Interviewer: The target is an mRNA interferase from Poribacteria bacterium: MSPKIPNPRRGEVWDINFDPTIGTEIKKTRPAVVLNINSIRHLKIRLVAPITSWNNQYSNKIWVVEIKPDAANGLSHVSGVDTMQMKGVDTTRFLNKRGRLKATDMDEINAAIVAIIDFV

The starting minibinder is: MSLEEALLELYRESGNPRVLQLLRMFREAKREGPGGRLSPREQRYFRRMYMVFRRIYERRRAQ

A model of the two together, with the target as the first chain:
């Protein structure tokens, strides 16, 4: 039986291997959400934002989006999507799918990205 | 209604902490600007972001 080849879609939450990295870049295997539009999924790259445990100090950071865990998204605790750490990663870095964020969460993530890229 | 008042109103209605952060950014930009004013580019940015967060709030209410 052949292994499944990852074809991650926008809004999905996956465990991603970020190593090797340098400096303050995110490291190790961490959950992340896929951000790119699905019409370019023929590419071997995905734009993702990492998901970390929520910290109350993030509530004043416009680029961190709070996500409450639910059965659909596969998160186990209140988390933050860090859009300042968004990056393009090769599809071979995708390990396990955890689930999918709801549309309202994706709306908030879009707003966070728009805020930090100086969209006018 | 001024953009500052609109941002404050949206925060009061939505409770969205990122709208409060946007309001703080707005106030800081005004304070740092010549004559306590935003540049035309800054005005466009904050108006755009107000509309983005207003739409998110309105979508949540409709559900």
């Amino acid at each position: 039986m052949s292994p499944k080849i990852p074809n991650p879609r926008r809004g999905e939450v996956w465990d991603i291997n970020f190593d090797p990295t340098i400096g303050t870049e995110i490291k190790k295997t961490r959950p992340a959400v896929v951000l790119n539009i699905n019409s370019i999924r023929h590419l071997k790259i995905r734009l993702v934002a990492p998901i970390t445990s929520w910290n109350n100090q993030y509530s004043n950071k416009i680029w961190v989006v709070e996500i409450k865990p639910d059965a659909a998204n596969g998160l186990s605790h209140v988390s933050g999507v860090d859009t300042m750490q968004m990056k393009g990663v090769d599809t071979t870095r995708f390990l396990n799918k955890r689930g999918r964020l709801k549309a309202t969460d994706m709306d908030e993530i879009n707003a966070a990205i728009v805020a930090i890229i100086d969209f006018v | 209604m001024s953009l500052e008042e609109a941002l404050l109103e949206l925060y009061r209605e939505s409770g969205n902490p990122r709208v409060l952060q946007l309001l703080r950014m707005f106030r800081e930009a005004k304070r740092e600007g010549p004559g306590g004013r935003l540049s035309p580019r800054e005005q466009r940015y904050f108006r755009r972001m107000y509309m983005v967060f207003r739409r998110i709030y309105e979508r949540r209410r409709a559900q």

Designer: All structures and outcomes here come from a prediction model, so real binding may differ.

Interviewer: What does Q21A do, in the binder's second helix?

Designer: Predicted binding is unchanged. The model cannot place the binder reliably with either glutamine or alanine, so there are no contacts to compare. The starting design remains our template, the best so far.

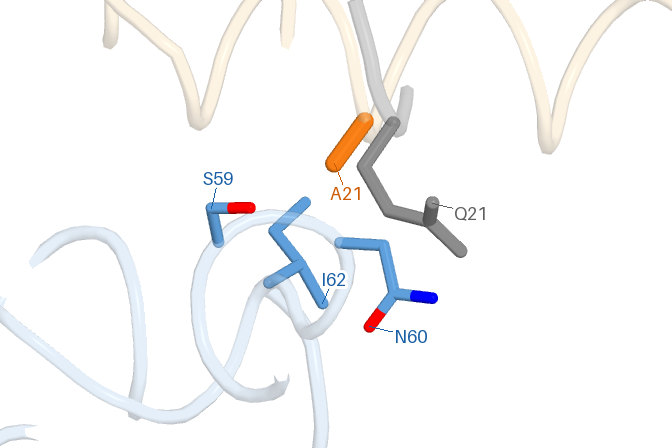
Q21A near target Ser59, Asn60 and Ile62, with the old side chain gray, the new one orange and target residues blue. Throughout, dashed lines are the polar contacts of just the one model drawn; the text follows the consensus of the predictions, so the two can differ.

Interviewer: And R18W, in the same helix?

Designer: That candidate is predicted to bind worse. It trades a flexible, charged side chain for a bulky aromatic one, but neither version docks convincingly, so contacts cannot explain the loss.

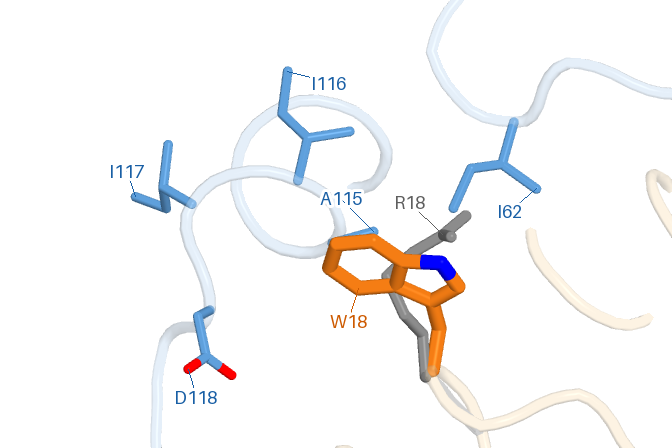
R18W near target Ile62 and Ala115 to Asp118, with the old binder laid onto the new pose.

Interviewer: How about Y45F with R48A, in the third helix?

Designer: The pair is predicted to be harmful. A hydroxyl and a positive charge go together, and with the placement still uncertain, I cannot blame either.

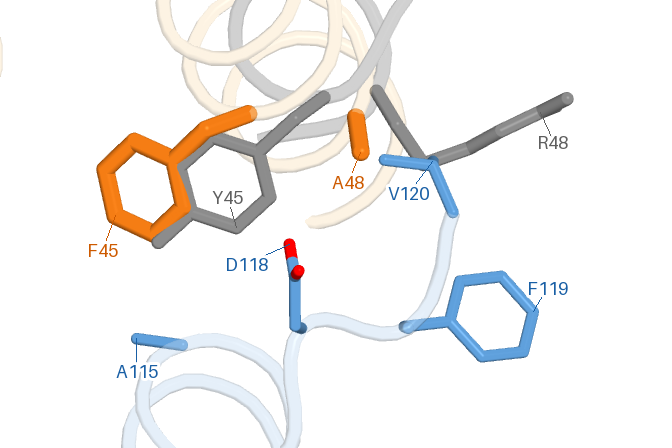
Y45F and R48A near target Ala115, Asp118, Phe119 and Val120.

Interviewer: What about V52M, also in that helix?

Designer: Predicted binding is improved, and this becomes the template. The binder now has a well-defined position, with Met52 against target Ala111 and Val114. Methionine is longer than valine and probably reaches this nonpolar patch on the target's helix more easily.

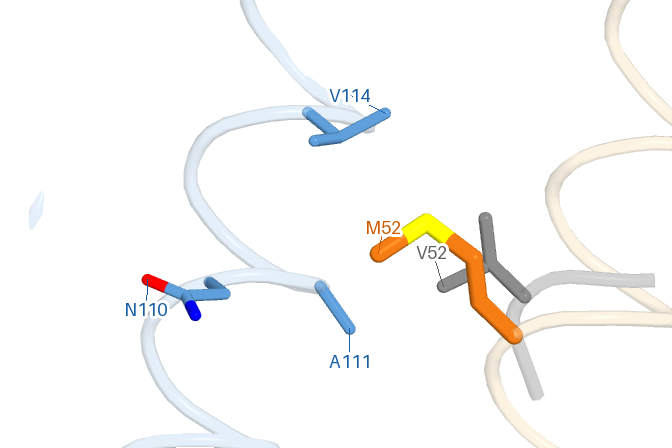
V52M near target Asn110, Ala111 and Val114.

Interviewer: How does R18W fare on this template?

Designer: It is predicted to bind far worse. Binder Arg18 touches target Val65 and holds Glu108 through a salt bridge and a backbone hydrogen bond. With tryptophan, the docking becomes uncertain. Its rigid ring may fit poorly beside that acidic residue.

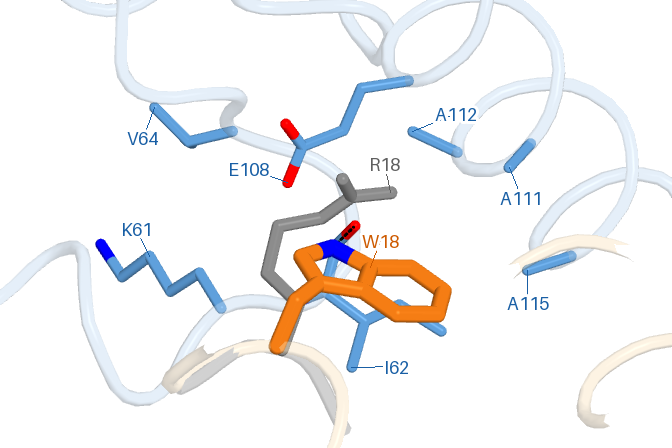
R18W near target Ile62, Val64, Glu108 and Ala111.

Interviewer: And if F53M accompanies R18W?

Designer: Predicted binding is again greatly reduced, with no dependable placement. Binder Phe53 rests on target Ala111 in the template. Since R18W does such damage alone, we learn only that methionine at 53 fails to rescue it.

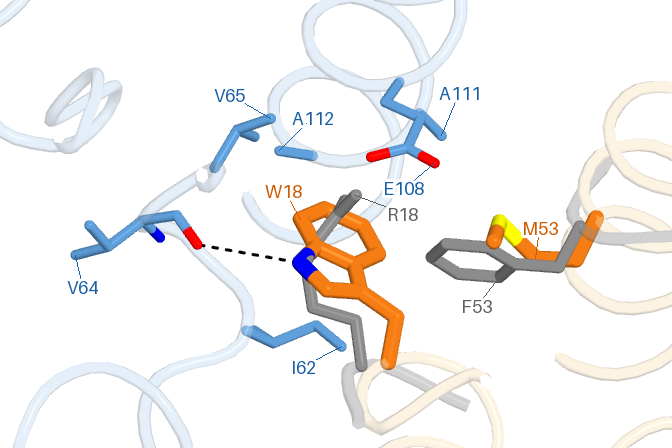
R18W and F53M near target Ile62, Val65, Glu108 and Ala111.

Interviewer: What does Q21A do with Met52 present?

Designer: It is predicted to be harmless. Binder Gln21 lies against Asn60 and Ile62 in a target loop, while alanine reaches only Asn60. That touch on Ile62 seems dispensable. The template stays.

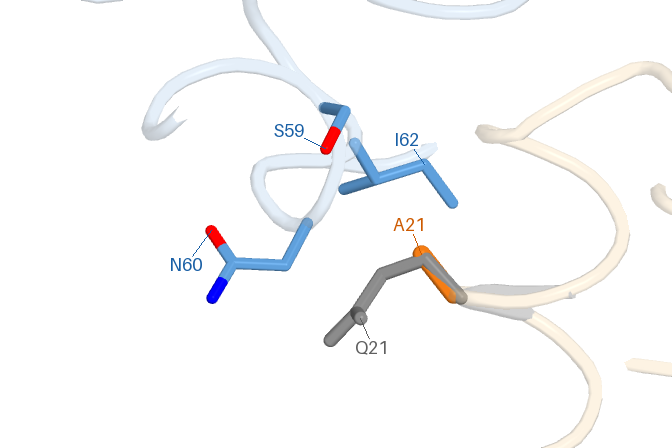
Q21A near target Ser59, Asn60 and Ile62.

Interviewer: What happens with N16L and I56V together?

Designer: The candidate is inferior by the score, and its position becomes unclear. Asn16, in a binder loop, hydrogen-bonds to target Glu108, which leucine's side chain cannot do. Binder Ile56 lies against target Asp107 and Glu108, and valine has less reach. Either loss could be responsible.

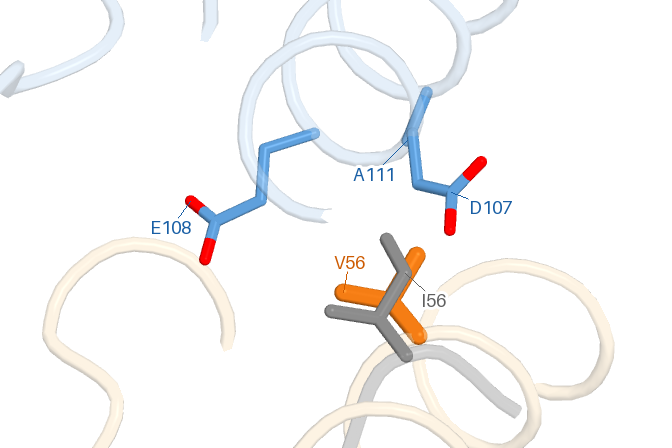
I56V near target Asp107, Glu108 and Ala111.

Interviewer: And Q21N?

Designer: Predicted binding stays about level. The shorter amide keeps the contacts with target Asn60 and Ile62 and adds a hydrogen bond to the backbone of Ser59. That brings no clear gain, so the template keeps glutamine.

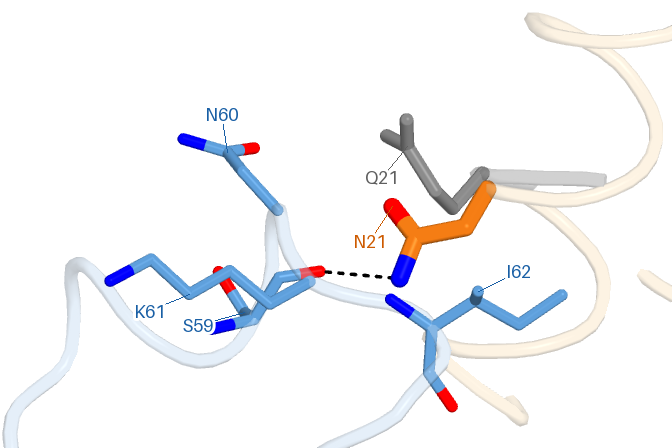
Q21N near target Ser59 to Ile62.

Interviewer: What about R41Q with R59Y, at opposite ends of the third helix?

Designer: Together they are predicted to be very harmful. Binder Arg41 forms a salt bridge with target Asp118, hydrogen-bonds to its backbone and touches Val120. Binder Arg59 pairs with target Asp107. With both charges gone, the model finds no reliable arrangement. The salt bridges may anchor the helix, though their separate worth is unknown.

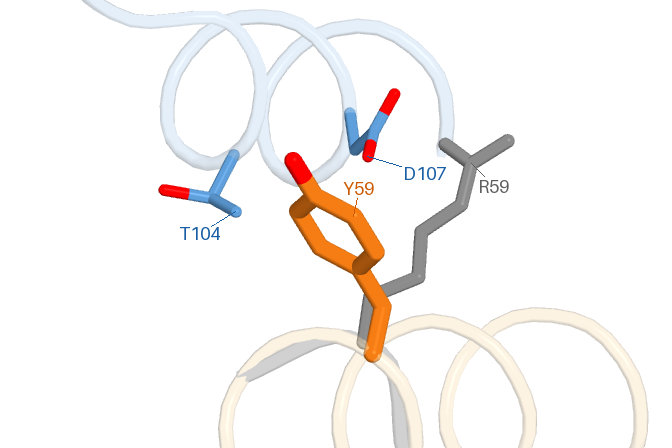
R59Y near target Thr104 and Asp107, with the candidate laid onto the earlier design's pose.

Interviewer: How does I56H do?

Designer: It is predicted to bind much worse, and the docking turns doubtful. Although target Asp107 and Glu108 are acidic, binder Ile56 probably fits against their nonpolar portions. A flat, polar ring may fill that space poorly.

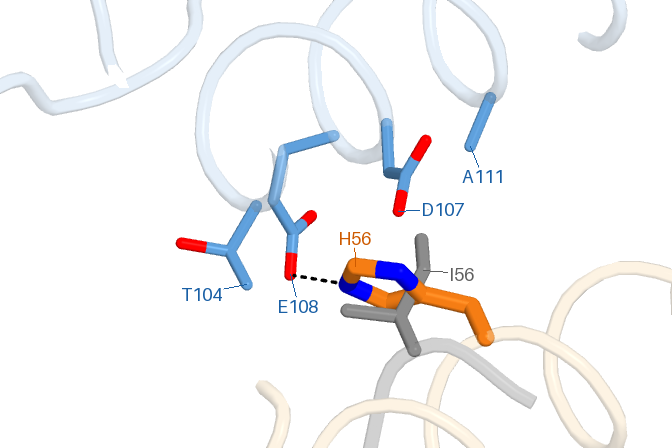
I56H near target Thr104, Asp107, Glu108 and Ala111.

Interviewer: What comes of R18S with Q63E, at the binder's tail?

Designer: Predicted binding is greatly improved, making this the template. Binder Ser18 gives up arginine's salt bridge and its contact with target Val65, but hydrogen-bonds to Glu108. Binder Glu63 hydrogen-bonds to target Thr104, which glutamine only grazes.

Elsewhere, binder Tyr45 gains target Val120 and binder Phe53 gains Glu108, while binder Leu22 leaves target Ile62. A smaller residue at 18 may let the helices settle differently, but neither change can take the credit alone.

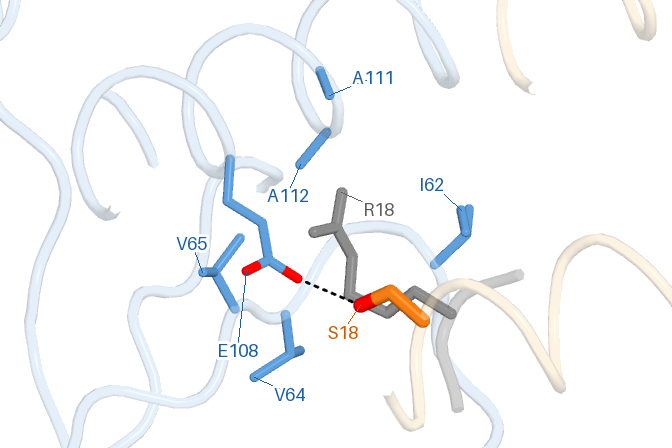
R18S near target Ile62, Val65, Glu108 and Ala111.

Interviewer: And M49L, in the third helix?

Designer: This is predicted to be helpful, and it joins the template. Leucine covers the same target residues as methionine, Ala111, Val114 and Ala115, while binder Met52 now also reaches target Asn110. The branched, less flexible side chain may sit more snugly on this nonpolar patch.

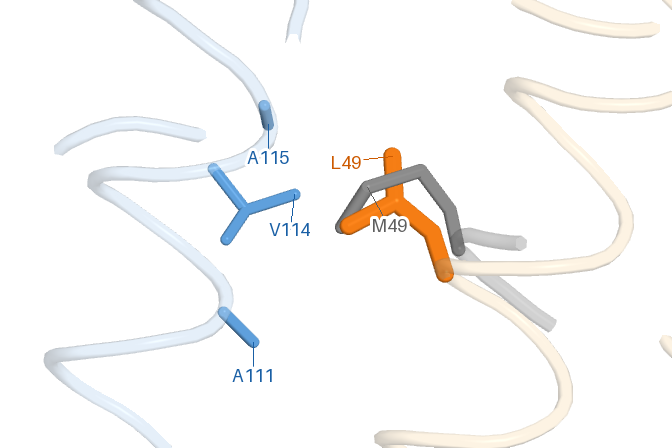
M49L near target Ala111, Val114 and Ala115.

Interviewer: What does N16R do in the binder's loop?

Designer: Predicted binding is sharply reduced. Asn16 hydrogen-bonds to target Glu108, and with arginine the binder has no trustworthy position. An opposite charge looks attractive there, but the short amide may offer a geometry that the long side chain cannot match.

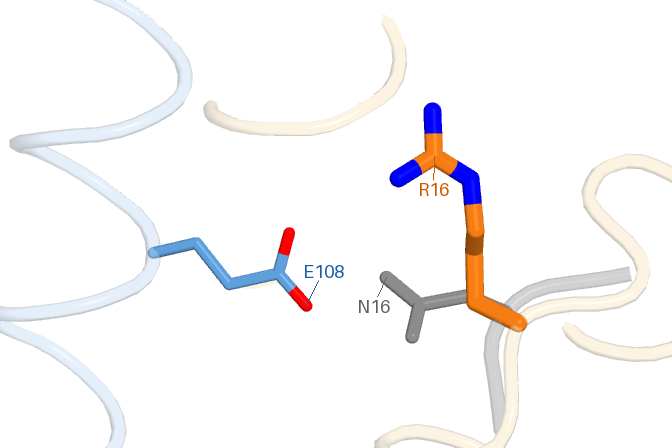
N16R near target Glu108, with the candidate laid onto the earlier design's pose.

Interviewer: How about F53H?

Designer: It is about equal by the score. Histidine keeps phenylalanine's contact with target Ala111 and loses the one with Glu108. A smaller, more polar ring apparently suffices, but the template retains Phe53.

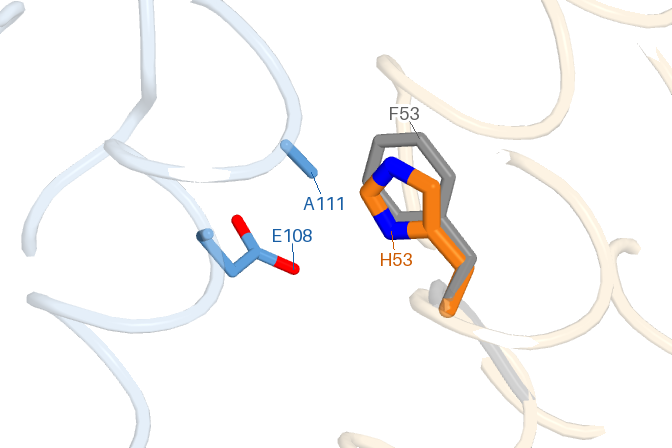
F53H near target Glu108 and Ala111.

Interviewer: And Q21S?

Designer: Predicted binding is essentially unchanged. In this template, Gln21 hydrogen-bonds to the backbone of target Asn60 and touches Asn60 and Ile62. Serine bonds to the backbone of target Ser59 instead and keeps Ile62, which binder Phe53 now also meets. These trades seem to balance, and glutamine stays.

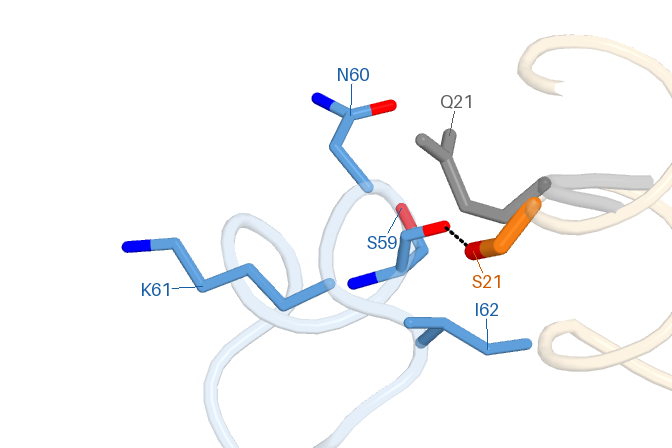
Q21S near target Ser59 to Ile62.

Interviewer: What about M25L, a turn further along?

Designer: The candidate is predicted to bind worse. Both side chains touch target Ile62, so the contacts do not explain it. Methionine's flexibility may suit that loop better.

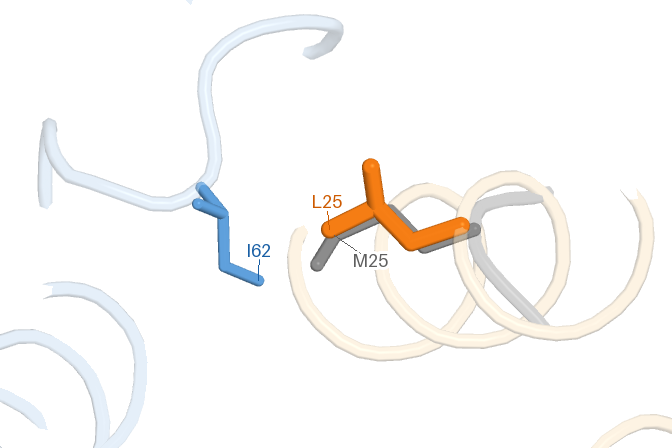
M25L near target Ile62.

Interviewer: How does I56H fare on the current template?

Designer: Once more it is predicted to be very harmful. Isoleucine's contacts with target Asp107 and Glu108 give way to an uncertain placement. The same result on different templates suggests a real mismatch of shape or polarity.

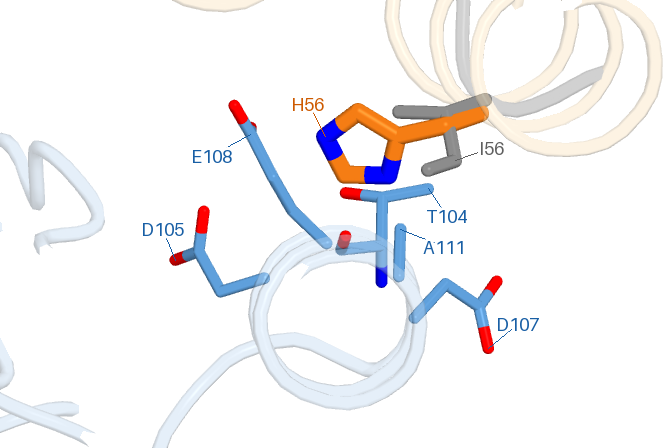
I56H near target Thr104, Asp107 and Glu108, with the candidate laid onto the earlier design's pose.

Interviewer: And Q21H?

Designer: It is far inferior by the score. Histidine keeps glutamine's backbone hydrogen bond to target Asn60 and its contacts with Asn60 and Ile62, even adding Lys61, so lost contacts are not the explanation. As alanine, asparagine and serine are tolerated, the ring may be too bulky or rigid here.

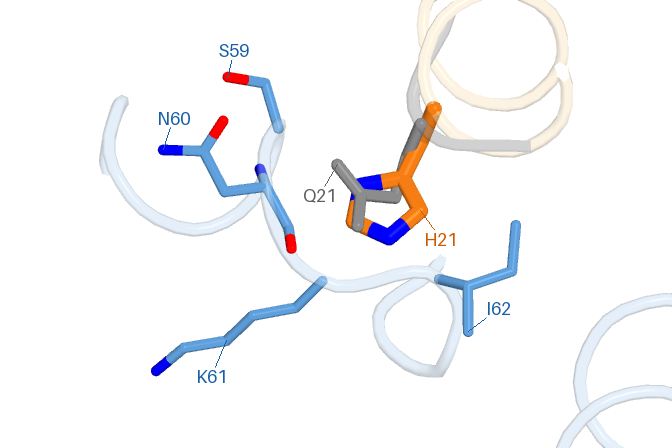
Q21H near target Ser59 to Ile62.

Interviewer: Which design is best overall?

Designer: The template carrying R18S, M49L, V52M and Q63E. It is predicted to bind far better than the start, with a confidently modelled interface: MSLEEALLELYRESGNPSVLQLLRMFREAKREGPGGRLSPREQRYFRRLYMMFRRIYERRRAE

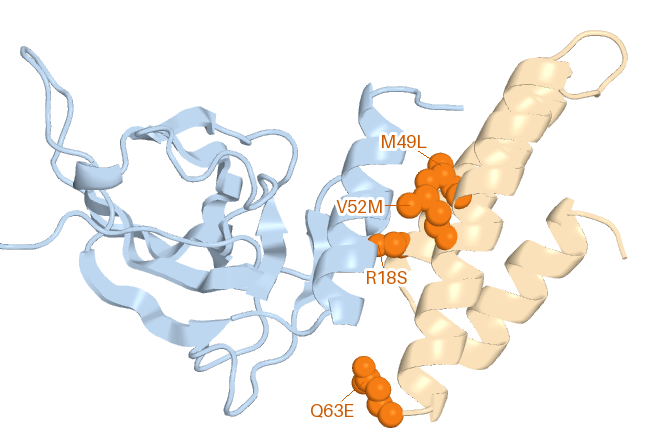
The final complex, with the target pale blue, the binder pale orange and side chains that differ from the start as orange spheres.

Interviewer: What does this target want from a binder?

Designer: The predictions favor a nonpolar center on the binder's third helix. Leu49 and Met52 cover the target's patch around Ala111 and Val114, with phenylalanine or histidine at 53 and isoleucine at 56 alongside.

Charged residues flank that center. Binder Arg41 pairs with target Asp118, Arg59 with Asp107, and Arg60 with Asp105 and Glu108. Binder Tyr45 and Arg48 hydrogen-bond to the target's backbone at Ala115 and Val120, respectively. None of these is tested alone.

On the binder's loop and second helix, the predictions favor Asn16 facing target Glu108, Met25 against target Ile62, and a small or slender side chain at 21. Ser18 and Glu63 are favored as a pair, although neither stands out among the final contacts.

They argue against tryptophan at binder position 18, histidine at 21 or 56, arginine at 16, leucine at 25, and removing Arg41 and Arg59 together. Fit seems to matter more than an added contact or charge.